# Shaping a nanobody for an HPt domain-containing protein

A lone tryptophan, the only one in the target's sequence, sits in a helix at the site considered here. The target is an HPt domain-containing protein from the TACK group, and the binder is a nanobody. Every structure and binding outcome below comes from computation, not measurement.

Target sequence: MSLVSKKETEEFLETLFRNRLTEAERILQQLTEKYPEDSRYLHALRGIYLSYVGEDKDSLLHTIYTNEIHRKNIRKIAEHFKTLEGLLGLNDRFFQAWQTVLSLVDKLPEPQKIKPQQTSYT

Starting nanobody: QVQLVESGGGLVQAGGSLRLSCAASGNLSVFSIMGWYRQTPGSQRELVATILTDKASNAGNTNYVDSVKGRFTISGDNAKNTVYLQMSSLKPEDTAVYYCNLEILYVFGPKFRRYWGQGTQVTVSS

Structure prediction before any mutation:
Amino acid sequence: MSLVSKKETEEFLETLFRNRLTEAERILQQLTEKYPEDSRYLHALRGIYLSYVGEDKDSLLHTIYTNEIHRKNIRKIAEHFKTLEGLLGLNDRFFQAWQTVLSLVDKLPEPQKIKPQQTSYT
Amino acid sequence: QVQLVESGGGLVQAGGSLRLSCAASGNLSVFSIMGWYRQTPGSQRELVATILTDKASNAGNTNYVDSVKGRFTISGDNAKNTVYLQMSSLKPEDTAVYYCNLEILYVFGPKFRRYWGQGTQVTVSS
């Protein structure tokens, strides 16, 4: 089974975070064509693309960069996804994608479209 | 659906102690962050302390703002969905409304949802 790699995930995220949105979408389309059997992984990456472009302030991607408490607990969040994967007894590529994304946070450039801000109290 | 109830505030002399409690009601997920923020008039709410409250947490990761380290202790009781803030060596500067905060990770987004209590007044007299 051909699966999206960590390197391909990193290239996508780096392109996205540098605000090369058309190129990032093209990468997703190319990965979808290359890996038709890895749909759950690509669903996660496509969700990241949409939440980034739409500036979804509640998304996990957004809060990692805007909320220092979430950022400090990133390893615990990744462990939570790993635990869910284990409890289901499945190799769920959606949760594996998020574990991969979270492992890359310290290596990736700062996302240009996400600005740190004070916590909203609404 | 989730409600937070704070208690334990009041008036205390400098050097004294108070214990705040926050109970969460509702059907909580297995991964959440609870904590306390405080606010004085004319200012933004500021972080005081947080604790990771997941089902696996024999190790509740805690975080404190520097101004309270060594004086305040956050702890949790996951069976009761409750967190406590033990405040010792209180100073007039600690006077504020203290708000309980709950953040729940919903993995199907994934996204966090945030919930706030009504606030409880802590007043430290000199």

Numbering runs sequentially along each chain, without an antibody scheme. Every change is to the binder, and each mutant is built on and compared with the best design so far, initially the starting nanobody.

## 1. Position 33

Would isoleucine 33 to leucine be worth keeping? No, predicted binding declines sharply. Ile33, in CDR1, rests against the target's Ile69, whereas the leucine only grazes the target's Leu84. The whole binder shifts, and its Asn63 loses a hydrogen bond to the target's Lys72. Merely moving a side-chain branch apparently unsettles this pose.

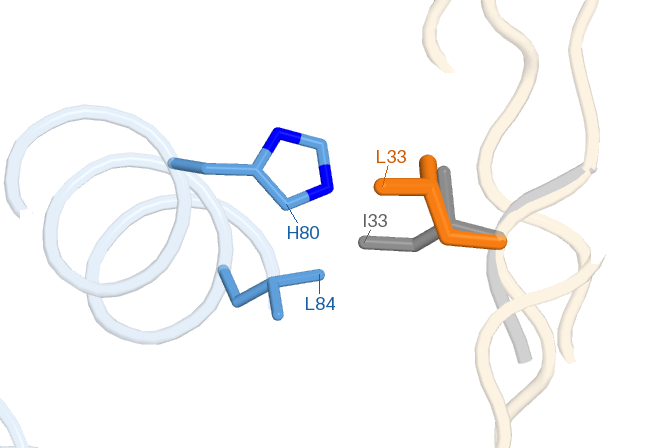
Isoleucine 33 to leucine near target His80 and Leu84, with the old binder laid onto the new pose, the old side chain gray, the new orange and target residues blue. These views use one predicted model apiece and draw its polar contacts as dashes; only those that persist from model to model count as bonds in the text.

## 2. Positions 52, 59 and 110

Do leucine 52 to threonine, alanine 59 to tryptophan and proline 110 to tryptophan strengthen binding? No, it is predicted to weaken greatly. In CDR2, position 52 trades the target's Lys76 for Asn73, while 59 makes no lasting contact either way. In CDR3, Pro110 nestles among the target's Leu60, Phe81, Phe94 and Trp98. Tryptophan keeps the backbone hydrogen bond to Leu60 but loses side-chain packing with Leu60 and Phe81, reaching Gly47 instead. It may be too bulky, though the three changes cannot be separated.

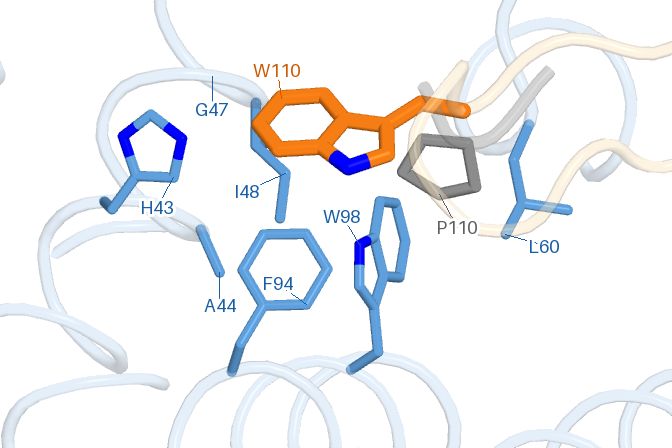
Proline 110 to tryptophan among target Gly47, Leu60, Phe94 and Trp98.

## 3. Position 112

Does phenylalanine 112 to leucine raise, lower or preserve binding? It lowers predicted binding steeply. Phe112, in CDR3, lies against the target's Leu60, His70 and Ile77, with a backbone hydrogen bond to Asp58. The mutant has no reliable placement, suggesting that a smaller hydrophobic group cannot replace the flat ring.

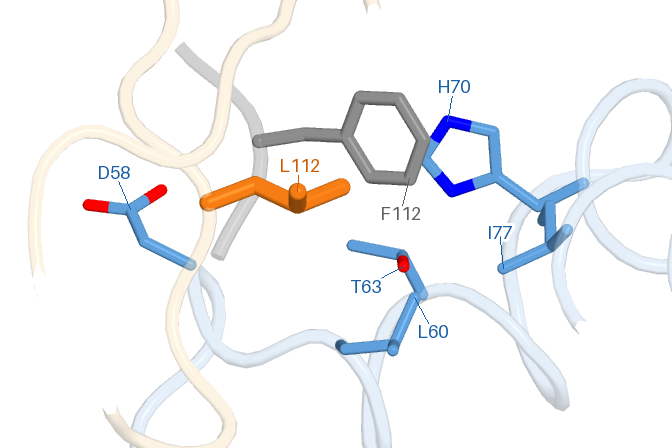
Phenylalanine 112 to leucine beside target Leu60, His70 and Ile77.

## 4. Positions 31, 52 and 59

With phenylalanine 31 to leucine, leucine 52 to tyrosine and alanine 59 to tyrosine, is binding increased, decreased or unchanged? It is predicted to decrease. Leu31, in CDR1, retains the target's Ile77 and His80 but loses Lys76. Tyr52 touches both Lys76 and Asn73, while Tyr59 finds no steady partner. Contacts gained elsewhere do not rescue the combination.

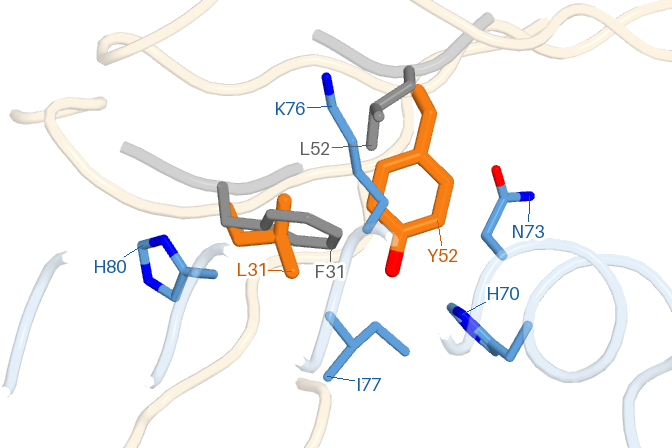
Phenylalanine 31 to leucine and leucine 52 to tyrosine near target Asn73, Lys76, Ile77 and His80.

## 5. Positions 34, 107 and 111

Would methionine 34 to valine, valine 107 to proline and lysine 111 to arginine be worth adopting? Yes, predicted binding improves, and all three are carried forward. Position 34, in CDR1, stays off the interface. In CDR3, Pro107 keeps the target's Leu84 and Phe95, gives up Phe81 and may stiffen the loop. Where Lys111 only leans on the target's Asp58, Arg111 forms salt bridges with both Asp56 and Asp58. Its broad, positively charged tip suits this acidic loop, although no mutant isolates its contribution.

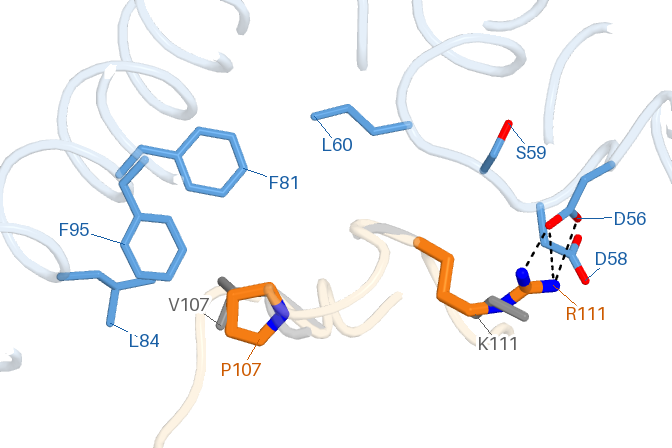
Lysine 111 to arginine and valine 107 to proline near target Asp56, Asp58, Leu84 and Phe95.

## 6. Position 55

Does lysine 55 to alanine give stronger binding? No, the prediction roughly matches the best design so far, so lysine stays. Neither side chain at this CDR2 position steadily touches the target, which probably explains the indifference.

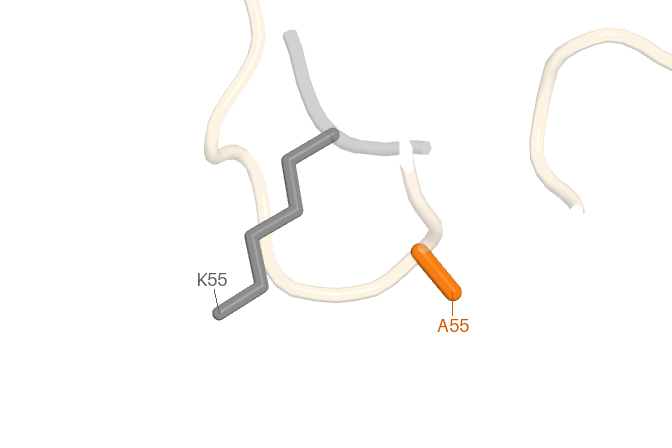
Lysine 55 to alanine, with the old binder laid onto the new pose and no target residue close enough to draw.

## 7. Positions 103, 107 and 112

Do glutamate 103 to aspartate, proline 107 to lysine and phenylalanine 112 to tyrosine raise, lower or preserve binding? They lower it drastically in the prediction, leaving no dependable pose. Aspartate may be too short for Glu103's hydrogen bond to the target's His70. Lysine brings charge to a position facing hydrophobic Leu84 and Phe95, and tyrosine adds a hydroxyl to a ring that lies against His70. Any of these CDR3 changes could be responsible.

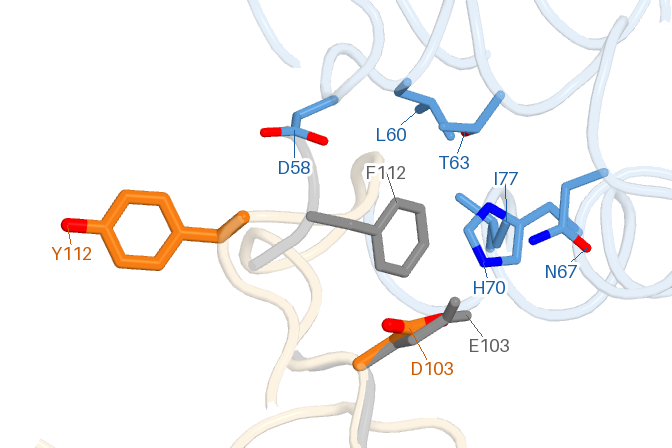
Phenylalanine 112 to tyrosine and glutamate 103 to aspartate, laid onto the earlier pose near target Leu60, Thr63 and His70.

## 8. Positions 31, 52 and 107

After phenylalanine 31 to leucine, leucine 52 to glutamate and proline 107 to valine, is binding increased, decreased or unchanged? Predicted binding is greatly decreased. Leu31 holds only the target's Ile77, losing Lys76 and His80, and Val107 exchanges Phe95 for Phe81. Glu52 gains a salt bridge to the target's Lys76 and a hydrogen bond to Asn73. Attractive polar contacts thus offer no guarantee, perhaps because charged groups must shed water to make them.

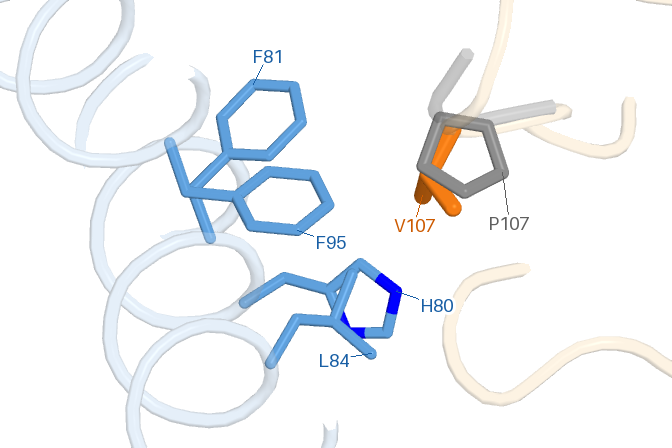
Proline 107 to valine beside target Phe81, Leu84 and Phe95.

## 9. Position 50

Would threonine 50 to glycine be worth keeping? No, predicted binding falls heavily. Thr50, in CDR2, joins the binder's Ile33 and Leu47 around the target's Ile69. With glycine, no trustworthy pose emerges; removing the side chain may leave a gap and loosen the backbone.

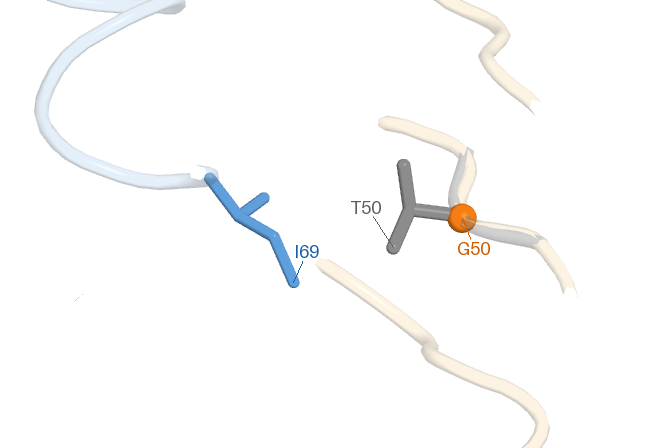
Threonine 50 to glycine, laid onto the earlier pose beside target Ile69.

## 10. Positions 103, 108 and 111

Do glutamate 103 to isoleucine, phenylalanine 108 to valine and arginine 111 to histidine strengthen binding? No, modelled binding is far weaker, and the pose differs. Ile103 meets the target's Thr63 instead of hydrogen bonding to His70, and Val108 loses a faint touch on Phe94. His111, shorter and mostly uncharged, lies against the target's Gly47 with neither salt bridge. Losing these polar links together plausibly dislodges CDR3.

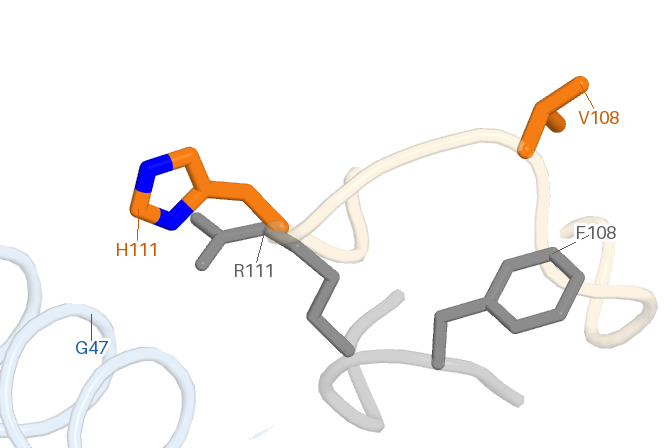
Arginine 111 to histidine and phenylalanine 108 to valine near target Gly47, with the old binder laid onto the new pose.

## 11. Position 52

Does leucine 52 to phenylalanine raise, lower or preserve binding? It lowers predicted binding. Leu52 now spans the target's Asn73 and Lys76, but the ring keeps only Lys76, and the binder's Pro107 loses the target's Phe95. Extra hydrophobic bulk seems a poorer fit against this helix.

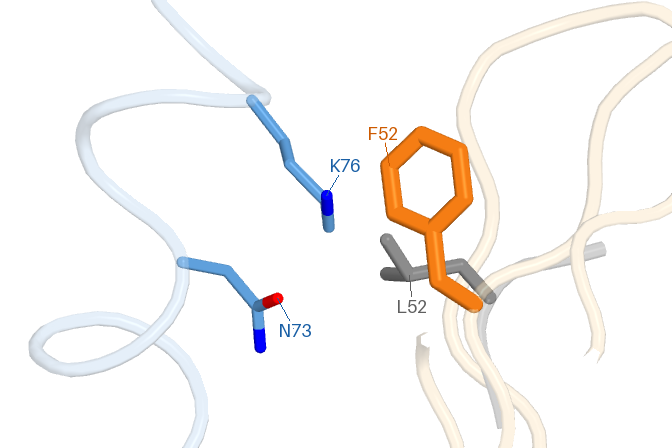
Leucine 52 to phenylalanine beside target Asn73 and Lys76.

## 12. Position 33

With isoleucine 33 to leucine on the present design, is binding increased, decreased or unchanged? It is predicted to increase, and the change is carried forward. Leu33 keeps the target's Ile69 and adds His70. The binder's Asp54 and Phe112 gain the target's His80 and Thr63 respectively, and Arg114 hydrogen bonds to the target's Lys57 backbone, though Pro107 loses Phe95.

The first mutant makes this same change with the opposite result. The only sequence differences are Val34, Pro107 and Arg111, which may steady the pose enough to accommodate leucine.

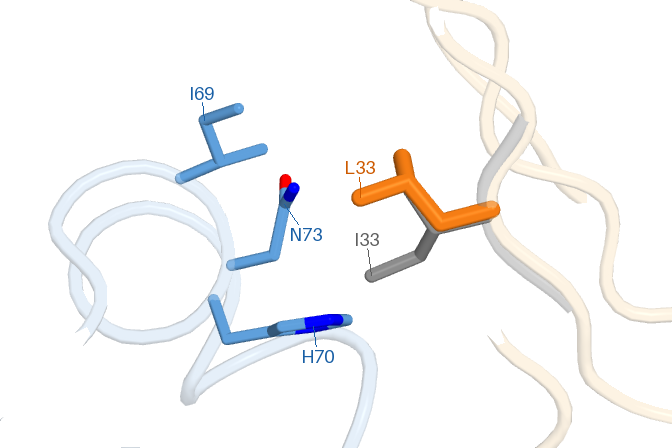
Isoleucine 33 to leucine beside target Ile69, His70 and Asn73.

## 13. Position 52

Would leucine 52 to serine be worth adopting? No, computed binding declines. Serine scarcely reaches the target's Asn73 and Lys76, and the binder's Arg114 loses hydrogen bonds to Lys57 and Thr63. Since phenylalanine also does worse, leucine's intermediate size and shape seem to matter.

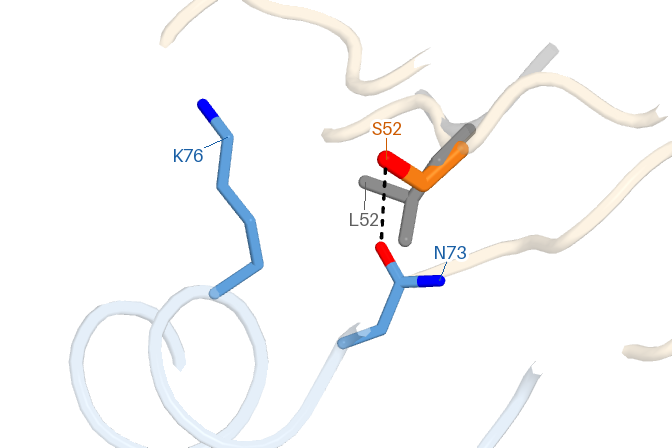
Leucine 52 to serine beside target Asn73 and Lys76.

## 14. Position 110

Does proline 110 to alanine give stronger binding? No, it is predicted to weaken. Alanine preserves the backbone hydrogen bond and still touches the target's Leu60 and Trp98, but loses Phe81 and Phe94. Proline's compact ring probably fills this aromatic pocket better while restraining the loop.

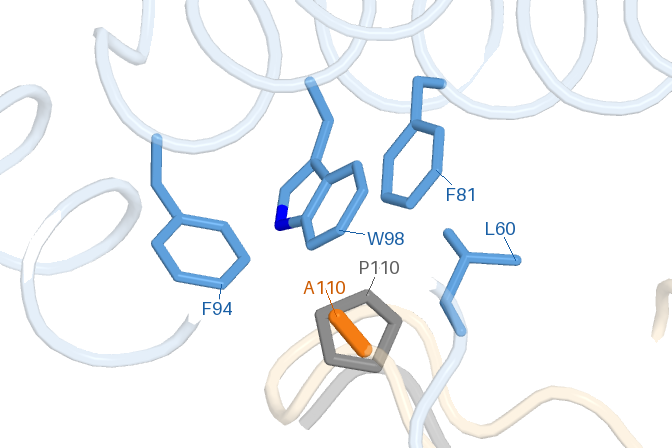
Proline 110 to alanine among target Leu60, Phe81, Phe94 and Trp98.

## 15. Positions 31, 32 and 110

Do phenylalanine 31 to leucine, serine 32 to tyrosine and proline 110 to alanine raise, lower or preserve binding? They lower predicted binding severely. Ala110 again loses the target's Phe81 and Phe94. Leu31 retains Ile77 and His80, position 32 stays out of steady contact, and the binder's Asp54 loses His80. The drop exceeds that for alanine alone, implicating one or both CDR1 changes, though their own contacts do not explain it.

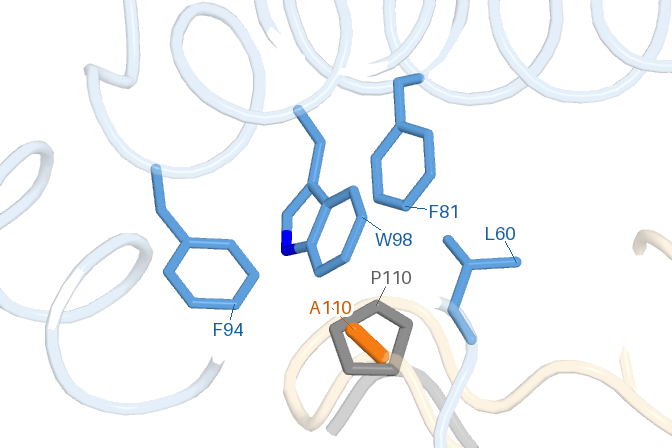
Proline 110 to alanine in this mutant, with target Leu60, Phe81, Phe94 and Trp98.

## 16. Position 106

With tyrosine 106 to leucine, is binding increased, decreased or unchanged? It is essentially unchanged in the prediction, so tyrosine stays. Neither residue at this CDR3 position engages the target steadily. The binder's Arg114 loses its hydrogen bond to the target's Lys57 backbone without evident cost.

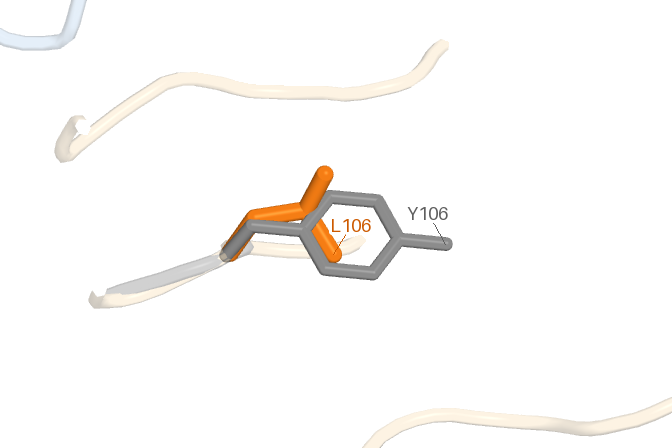
Tyrosine 106 to leucine, with no target residue close enough to draw.

## What this target wants

The best design overall is the twelfth mutant, carrying Leu33, Val34, Pro107 and Arg111. It has a confidently modelled interface and is predicted to bind better than the starting nanobody.

Final sequence: QVQLVESGGGLVQAGGSLRLSCAASGNLSVFSLVGWYRQTPGSQRELVATILTDKASNAGNTNYVDSVKGRFTISGDNAKNTVYLQMSSLKPEDTAVYYCNLEILYPFGPRFRRYWGQGTQVTVSS

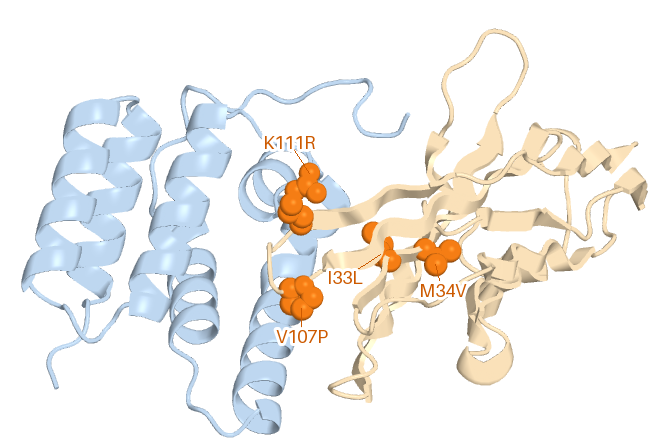
The whole final complex, with the target pale blue, the binder pale orange and side chains that differ from the start as orange spheres.

In CDR3, the predictions favor a compact proline at 110 in the target's Trp98 pocket and phenylalanine at 112 against Leu60 and His70, both hydrogen bonding through their backbones. With evidence only from combined changes, they also favor arginine at 111 for the target's Asp56 and Asp58, glutamate at 103 for His70, and proline at 107 beside Leu84.

In the other loops, they favor Thr50 against the target's Ile69, Leu52 across Asn73 and Lys76 and, less certainly, Phe31 on Ile77 and His80. Leu33 is favored only in the company of Val34, Pro107 and Arg111. The changes tried at 55 and 106, off the interface, matter little. The predictions argue against shrinking 50, 110 or 112, making 52 much larger or smaller, and assuming that a new salt bridge will offset lost packing.